Researcher: The target is a glycoside hydrolase family 13 N-terminal domain-containing protein from Actinomycetes: MSDTRPGDPYLLGATWDGQGTNFAVYSSAGAYGGEVVLYLFDDNGRETRVPLAVDCDIWHARVPDVGPGQRYGFRASGPYD

The starting antibody Fv, numbered sequentially along each chain, is: VH: QVQLQESGPGLVAPSQSLSITCTVSGFSETYHSVNWVRQPPGKGLEWLGMINYYGYTSYNSALKSRLSISKDNSKSQVFLKMNSLHTDDTARYYCARSNYYPFAYWGQGTTLTVSS VL: DIVLTQSPASLSASVGETVTITCRASGNVYYLLAWYQQKQGKSPQLLVYSISNLADGVPSRFSGSGSGTQYSLKINSLQPEDFGSYYCQHADDYDRTFGGGTKLEIK

Folding the sequences together gives this model.
């Protein structure tokens, strides 16, 4: 896939430290050829896609300059969408 | 719609301090940061620093000792202060809003000339 | 402390030509690479983020690509409004860095 900045897969959920946010979420989508993508939404509903790394079904990334008050979501993509 | 506008002194003498204001209009409850970028005449873009939604700051390491960024949320303003000005600091100064990292919204910039 | 080296520094081309601008990173940028367009006398505008995602409103004749330390912005079928300067940019937790820029001029 792409060179995603890896997060800490042991910090499940969204963990902010003042400079950025660790995201980690469990999904078996990879076993079915899918992937999980983090989406960030602005005030106008624009989407920014953030690719995730995966380790043992935990999808994760370190995302700079994202903190509390950021609207976000995860979407699995692939055969089972 | 988010708009940014810079205002500053235009002309400042060497060794003095700069203060530029970025006024942000358009309502936003979404997390975002404000960045400062400068561009000397005929040259490229240089990131100076940023202040995030909660007031955390980061600075260009080469300029950090001379820079201070602050904000006043009640006025929707972000301030850039730079001390010990040199003629090399002559540039157009921009503020830009970011979320994640790309700068999606830019002000028109304000020109600073540092001259005796 | 990533350094971005753009090439060429300047480029002349005609309307209708296809051009490619490159950005070489001194280390891993982890998909945190964007491209900006700056027309003469105007503010920069975001074109591409996360290497290849077009910002809203950007024509499909623009495309970004790359991996590792080599990244490119390709402009198919140049239009008169495409002439200007182009900058790549990367980010990490504490820093943002622009490339030196590429000036695209009409031939």
């Amino acid at each position: 896939m792409s060179d995603t900045r890896p997060g800490d897969p042991y910090l499940l959920g969204a963990t902010w430290d003042g400079q950025g946010t660790n995201f980690a979420v469990y999904s078996s989508a990879g076993a079915y050829g899918g992937e999980v993508v983090l989406y960030l939404f602005d005030d106008n509903g624009r989407e920014t896609r953030v690719p995730l790394a995966v380790d043992c079904d935990i999808w994760h990334a370190r995302v700079p300059d994202v903190g509390p008050g950021q609207r976000y979501g995860f979407r699995a993509s692939g055969p089972y969408d | 719609q988010v708009q940014l506008q810079e205002s500053g002194p235009g002309l400042v003498a060497p060794s003095q301090s700069l203060s530029i204001t970025c006024t942000v209009s358009g309502f936003s409850e979404t997390y975002h940061s404000v960045n400062w970028v400068r561009q000397p005449p005929g040259k490229g873009l240089e990131w100076l620093g940023m202040i995030n939604y909660y007031g955390y700051t980061s600075y260009n390491s080469a300029l950090k000792s001379r820079l201070s960024i602050s904000k006043d949320n009640s006025k929707s303003q972000v301030f850039l202060k730079m001390n010990s000005l040199h003629t090399d600091d002559t540039a157009r100064y921009y503020c830009a809003r970011s979320n994640y990292y790309p700068f999606a919204y830019w002000g028109q910039g304000t020109t600073l000339t540092v001259s005796s | 402390d990533i350094v971005l080296t753009q090439s060429p520094a300047s480029l002349s081309a005609s309307v209708g030509e296809t051009v490619t601008i490159t950005c070489r990173a001194s280390g891993n940028v982890y998909y945190l690479l964007a491209w900006y367009q700056q027309k003469q006398g105007k503010s920069p505008q975001l074109l591409v983020y996360s290497i290849s995602n077009l910002a809203d409103g950007v024509p499909s004749r623009f495309s970004g690509s790359g991996s590792g330390t080599q990244y490119s912005l390709k402009i198919n079928s140049l239009q008169p409004e495409d002439f200007g300067s182009y900058y790549c940019q990367h980010a990490d937790d504490y820093d943002r860095t622009f490339g030196g820029g590429t000036k695209l001029e009409i031939k």

Modeller: All structures and effects here come from comparing computed models, and none is measured.

Researcher: What happens with light-chain Tyr49Pro, in the framework, together with Asp56Leu in CDR-L2?

Modeller: Predicted binding is weaker. In the starting design, our reference, Tyr49 lies against target Thr48 and hydrogen-bonds to the target's Glu47 backbone, while Asp56 forms a salt bridge with target Arg46. The variant has no reliable pose. Proline lacks the hydroxyl and leucine the charge, so either could be responsible.

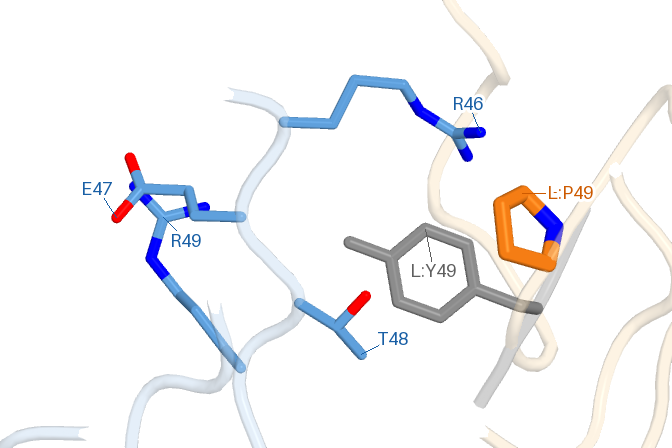
Light-chain Tyr49Pro near target Arg46, Glu47, Thr48 and Arg49, with the old side chain gray, the new one orange and target residues blue. Only one of the repeated predictions is pictured each time, with dashes for its possible hydrogen bonds; the text goes by what most predictions agree on, which may be fewer bonds.

Researcher: And heavy-chain Tyr54Asp in CDR-H2 with Asn99Lys in CDR-H3?

Modeller: The calculation disfavors the pair. Tyr54 rests on target Pro68 and hydrogen-bonds to its backbone, and Asn99 hydrogen-bonds to target Gln70. Exchanging these neutral groups for charges may spoil that fit, but the variant's placement is uncertain and the effects cannot be separated.

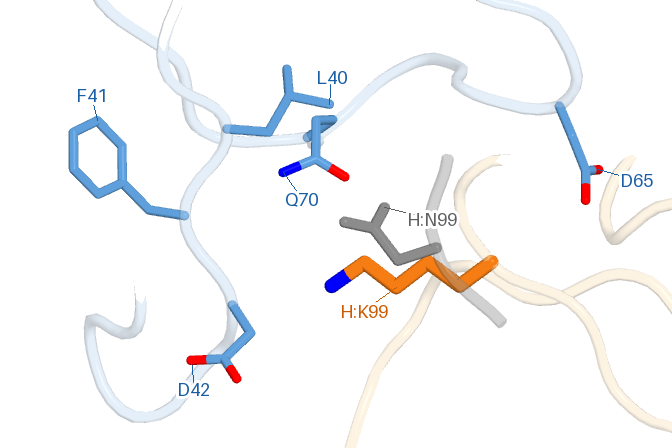
Heavy-chain Asn99Lys with target Leu40, Phe41, Asp42, Asp65 and Gln70.

Researcher: What about heavy-chain Tyr53Leu in CDR-H2?

Modeller: This design is predicted to bind much more tightly and becomes the reference. Either side chain only grazes target Pro68, and some contacts elsewhere disappear, including heavy-chain Tyr31's hydrogen bond to target Asp65. The contacts do not explain the gain.

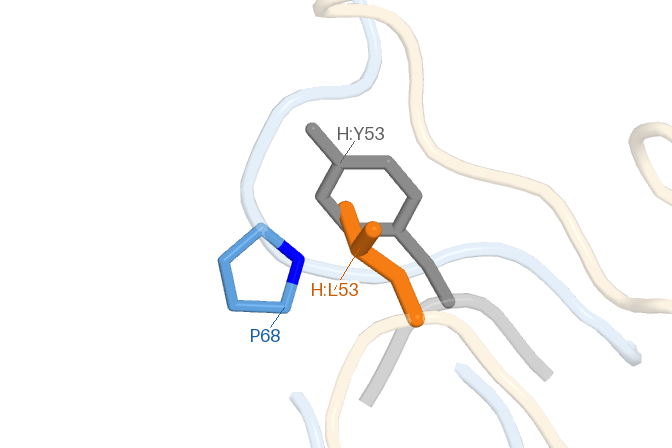
Heavy-chain Tyr53Leu beside target Pro68.

Researcher: How does heavy-chain Tyr101Thr in CDR-H3 fare with light-chain Arg96Tyr in CDR-L3?

Modeller: It is a far poorer predicted binder. Both original residues only brush target Asp65 in this reference, and the variant cannot be placed reliably. Losing a positive charge near that aspartate could matter, as could losing a ring that supports the loop.

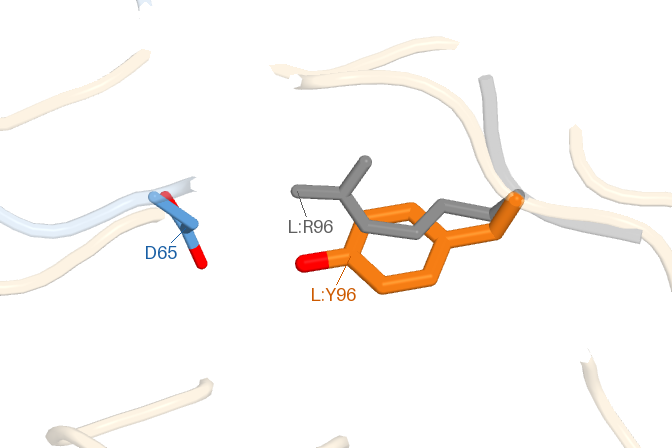
Light-chain Arg96Tyr near target Asp65, with the variant laid onto the earlier design's pose.

Researcher: What does heavy-chain Tyr100Pro do in CDR-H3?

Modeller: Predicted binding is much weaker. Tyr100 nestles against target Leu40, Thr48, Val63 and Val66, and its backbone hydrogen-bonds to that of target Asp65. No dependable pose emerges with proline, which has no backbone NH, restricts the loop and probably cannot cover this largely hydrophobic patch.

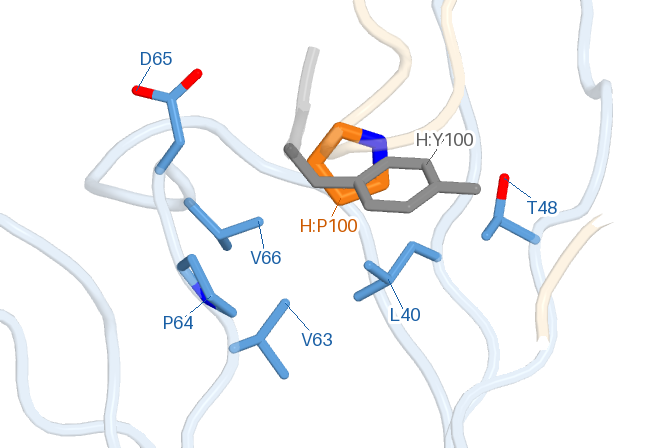
Heavy-chain Tyr100Pro with target Leu40, Thr48 and Val63 through Val66.

Researcher: And light-chain Tyr49Phe in the framework?

Modeller: Predicted binding is about the same, so the reference stays. Phenylalanine lies against target Thr48 just as tyrosine does, suggesting that the hydroxyl is dispensable here.

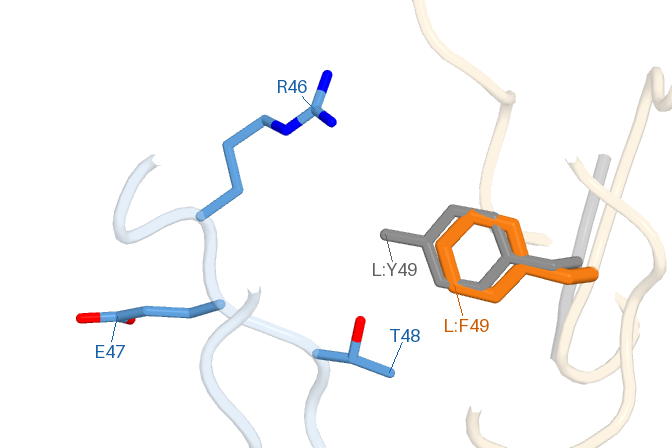
Light-chain Tyr49Phe beside target Arg46, Glu47 and Thr48.

Researcher: What about heavy-chain Thr30Asn in CDR-H1 with light-chain Tyr49Gln?

Modeller: The calculation shows no real preference, and neither replacement is kept. Heavy-chain position 30 trades a hydrogen bond to target Asp43 for one to the target's Phe41 backbone. Light-chain Gln49 hydrogen-bonds to target Thr48 instead of resting on it. Both sites seem tolerant, although opposing effects could cancel.

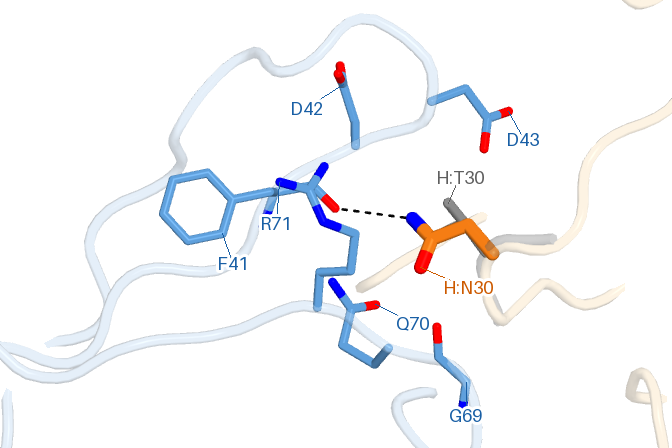
Heavy-chain Thr30Asn with target Phe41 through Asp43 and Gly69 through Arg71.

Researcher: How does heavy-chain Tyr100His compare?

Modeller: Predicted binding is stronger, and His100 joins Leu53 in the reference heavy chain. Histidine gives up target Thr48 but retains the packing on target Leu40, Val63 and Val66 and the backbone bond with Asp65. It also hydrogen-bonds to the target's Pro64 backbone. The smaller ring plausibly suits this site by covering a hydrophobic surface while satisfying a polar group at its edge.

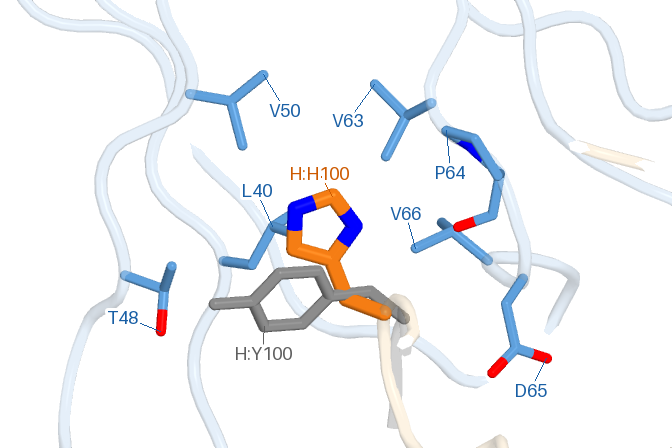
Heavy-chain Tyr100His with target Leu40, Thr48, Val50 and Val63 through Val66.

Researcher: What comes of heavy-chain Tyr56Ile in CDR-H2?

Modeller: Predicted binding is essentially unchanged, and tyrosine stays. Both residues sit against target Trp16 and Gly18, so hydrophobic bulk appears sufficient without an aromatic ring.

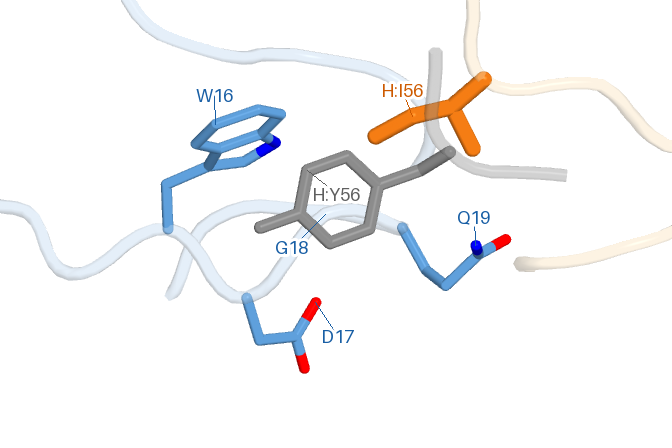
Heavy-chain Tyr56Ile beside target Trp16, Asp17, Gly18 and Gln19.

Researcher: And light-chain Asp93Arg in CDR-L3?

Modeller: This design is strongly disfavored by the calculation. Asp93 forms salt bridges with target Arg5 and Arg62, whereas the variant finds no convincing pose. Reversing the charge probably turns attraction into repulsion.

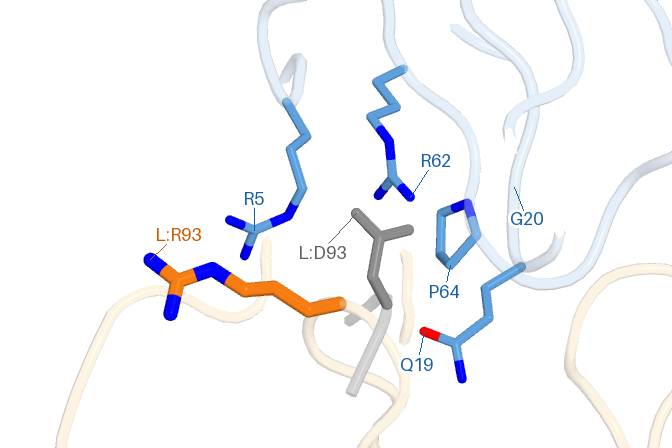
Light-chain Asp93Arg with target Arg5, Gln19, Gly20, Arg62 and Pro64.

Researcher: What happens with light-chain Tyr49Leu plus Ala55Tyr in CDR-L2?

Modeller: This is a better predicted binder, and both replacements enter the reference. Where Tyr49 packed on target Thr48, leucine only skims Thr48 and Arg46. Ala55 had no consistent contact, but Tyr55 lies against target Arg46, and aromatic rings pair well with arginine. Heavy-chain Ser58 also gains a hydrogen bond to target Gln19. The new ring is a plausible contributor, but neither replacement is tested alone.

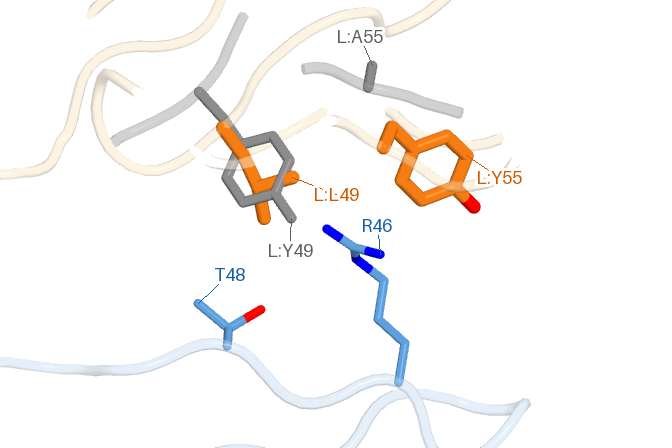
Light-chain Tyr49Leu and Ala55Tyr with target Arg46 and Thr48.

Researcher: What about heavy-chain Asn99Arg in CDR-H3?

Modeller: It is predicted to bind more weakly. Asn99 by now makes only glancing contact with target Asp42, while arginine packs against it and hydrogen-bonds to target Gln70. However, heavy-chain Tyr31 loses its packing on target Gln70, and heavy-chain Met50 and Ser58 lose contacts too, although others appear. A long cation may disturb its neighbours, which would also fit the earlier pair containing lysine here.

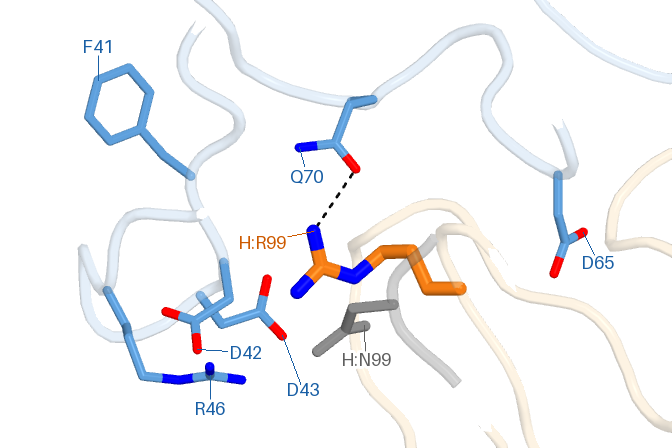
Heavy-chain Asn99Arg with target Phe41, Asp42, Asp43, Arg46, Asp65 and Gln70.

Researcher: And heavy-chain Ser98Asp in the same loop?

Modeller: Predicted binding is far weaker. Ser98 sits at the fringe of target Asp65, and the variant has no trustworthy pose. Aspartate would probably put like charges together, so even a lightly contacting position can be restrictive.

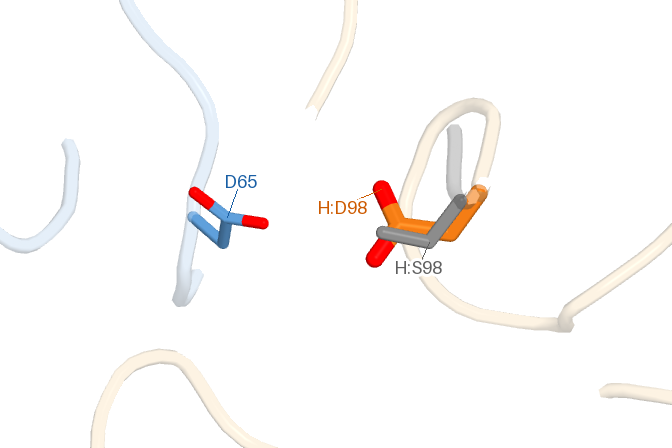
Heavy-chain Ser98Asp near target Asp65, with the variant laid onto the earlier design's pose.

Researcher: How does light-chain Leu32Trp in CDR-L1 fare?

Modeller: The calculation disfavors it. Leucine contacts target Pro64, and tryptophan extends onto target Val50 and Val63 as well. Meanwhile, heavy-chain His100 loses its packing on target Val63 and its hydrogen bond to the Pro64 backbone. The larger ring seems to compete with histidine for the same surface.

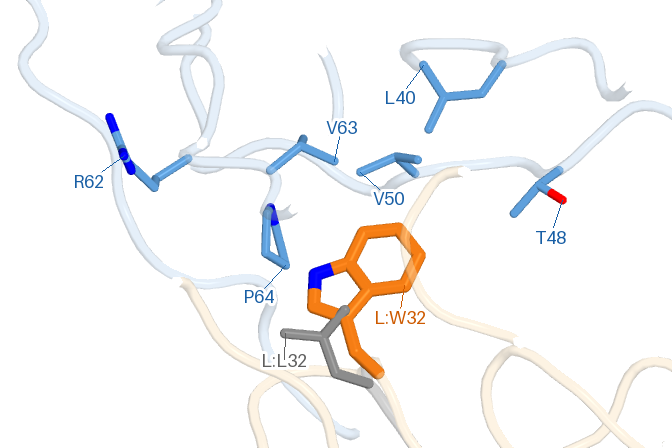
Light-chain Leu32Trp with target Leu40, Thr48, Val50 and Arg62 through Pro64.

Researcher: What does light-chain Tyr94Arg do in CDR-L3?

Modeller: It makes little difference to predicted binding and is not carried forward. Arginine leans on target Gln19 as tyrosine does, suggesting that this contact accepts quite different chemistry.

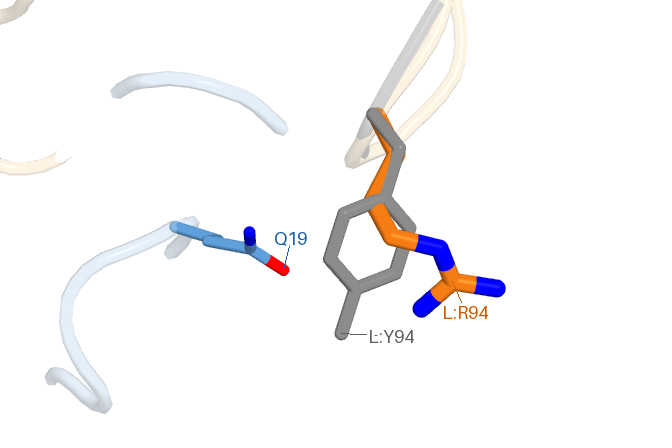
Light-chain Tyr94Arg beside target Gln19.

Researcher: What about the reversal, heavy-chain His100Tyr, in the current reference?

Modeller: That gives a poorer predicted binder. Tyrosine reaches target Thr48 and Val50 and makes the backbone bond with Asp65, but loses histidine's packing and hydrogen bond at target Pro64. Histidine is thus preferred in both backgrounds, supporting the idea that its polar fit matters more than a longer reach.

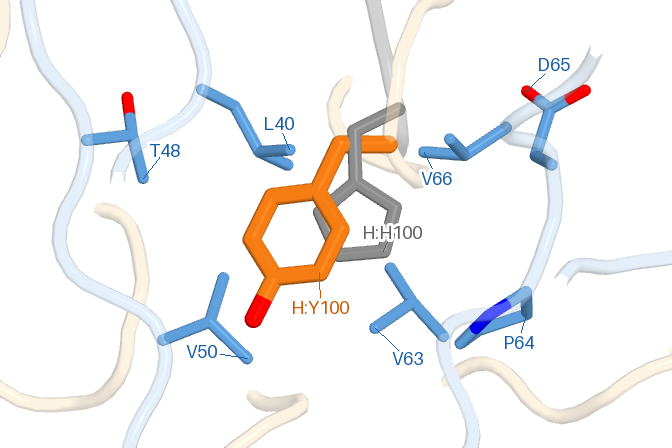
Heavy-chain His100Tyr with target Leu40, Thr48, Val50 and Val63 through Val66.

Researcher: And heavy-chain Ser28Arg in CDR-H1 with Tyr54Arg in CDR-H2?

Modeller: Predicted binding is weaker. Ser28 hydrogen-bonds to target Asp43, but Arg28 makes no lasting contact despite its complementary charge. Arg54 keeps tyrosine's packing on target Trp16 and Pro68 but lacks its hydrogen bond to the Pro68 backbone. Either lost bond could contribute.

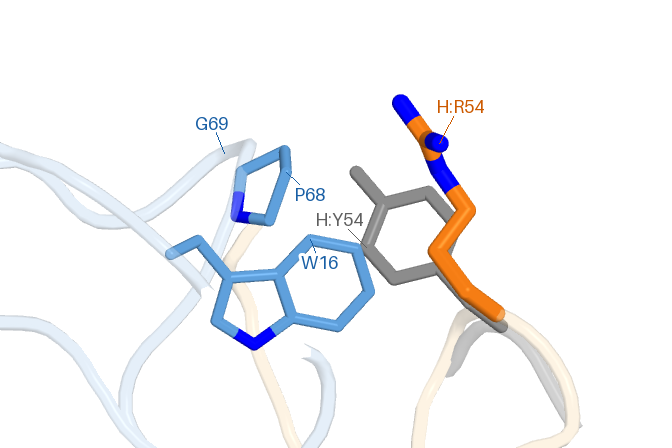
Heavy-chain Tyr54Arg with target Trp16, Pro68 and Gly69.

Researcher: Which design comes out best overall?

Modeller: The one with heavy-chain Tyr53Leu and Tyr100His and light-chain Tyr49Leu and Ala55Tyr. It has a confidently modelled interface and is predicted to bind much more tightly than the start: VH: QVQLQESGPGLVAPSQSLSITCTVSGFSETYHSVNWVRQPPGKGLEWLGMINLYGYTSYNSALKSRLSISKDNSKSQVFLKMNSLHTDDTARYYCARSNHYPFAYWGQGTTLTVSS VL: DIVLTQSPASLSASVGETVTITCRASGNVYYLLAWYQQKQGKSPQLLVLSISNLYDGVPSRFSGSGSGTQYSLKINSLQPEDFGSYYCQHADDYDRTFGGGTKLEIK

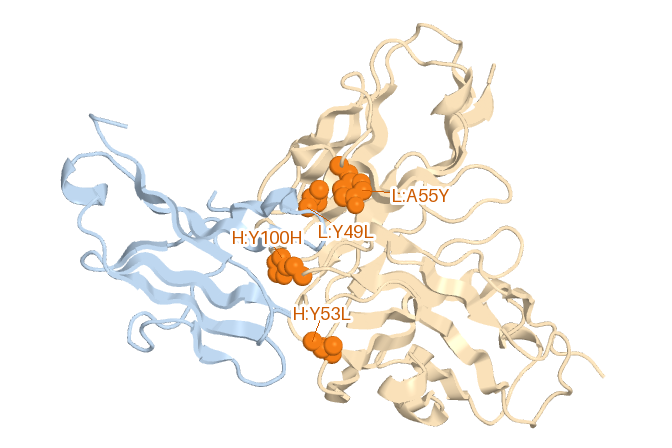
The whole final complex, with the target pale blue, the binder pale orange and side chains that differ from the start as orange spheres.

Researcher: So what does this target want from a binder?

Modeller: The predictions favor histidine at heavy-chain 100, covering target Leu40, Val63 and Val66 and hydrogen-bonding to the Pro64 backbone, with a moderately sized leucine alongside at light-chain 32. Target Asp65 is best met by neutral or positive partners: heavy-chain Tyr31, Ser33 and Met50, and light-chain Arg96. Target Arg5 and Arg62 call for an acid at light-chain 93, and target Arg46 is served by light-chain Tyr55 and Asp56, in combination with Leu49.

The predictions also favor leucine at heavy-chain 53, for unclear reasons. Heavy-chain Ser28 and Tyr54, which hydrogen-bond to target Asp43 and Pro68, seem worth keeping, though they are only changed in pairs. Heavy-chain 56 and light-chain 49 and 94 allow some variety.

The calculations argue against an acid at heavy-chain 98, arginine at heavy-chain 99 or light-chain 93, proline at heavy-chain 100, and tryptophan at light-chain 32, where extra contact appears to come at a neighbour's expense.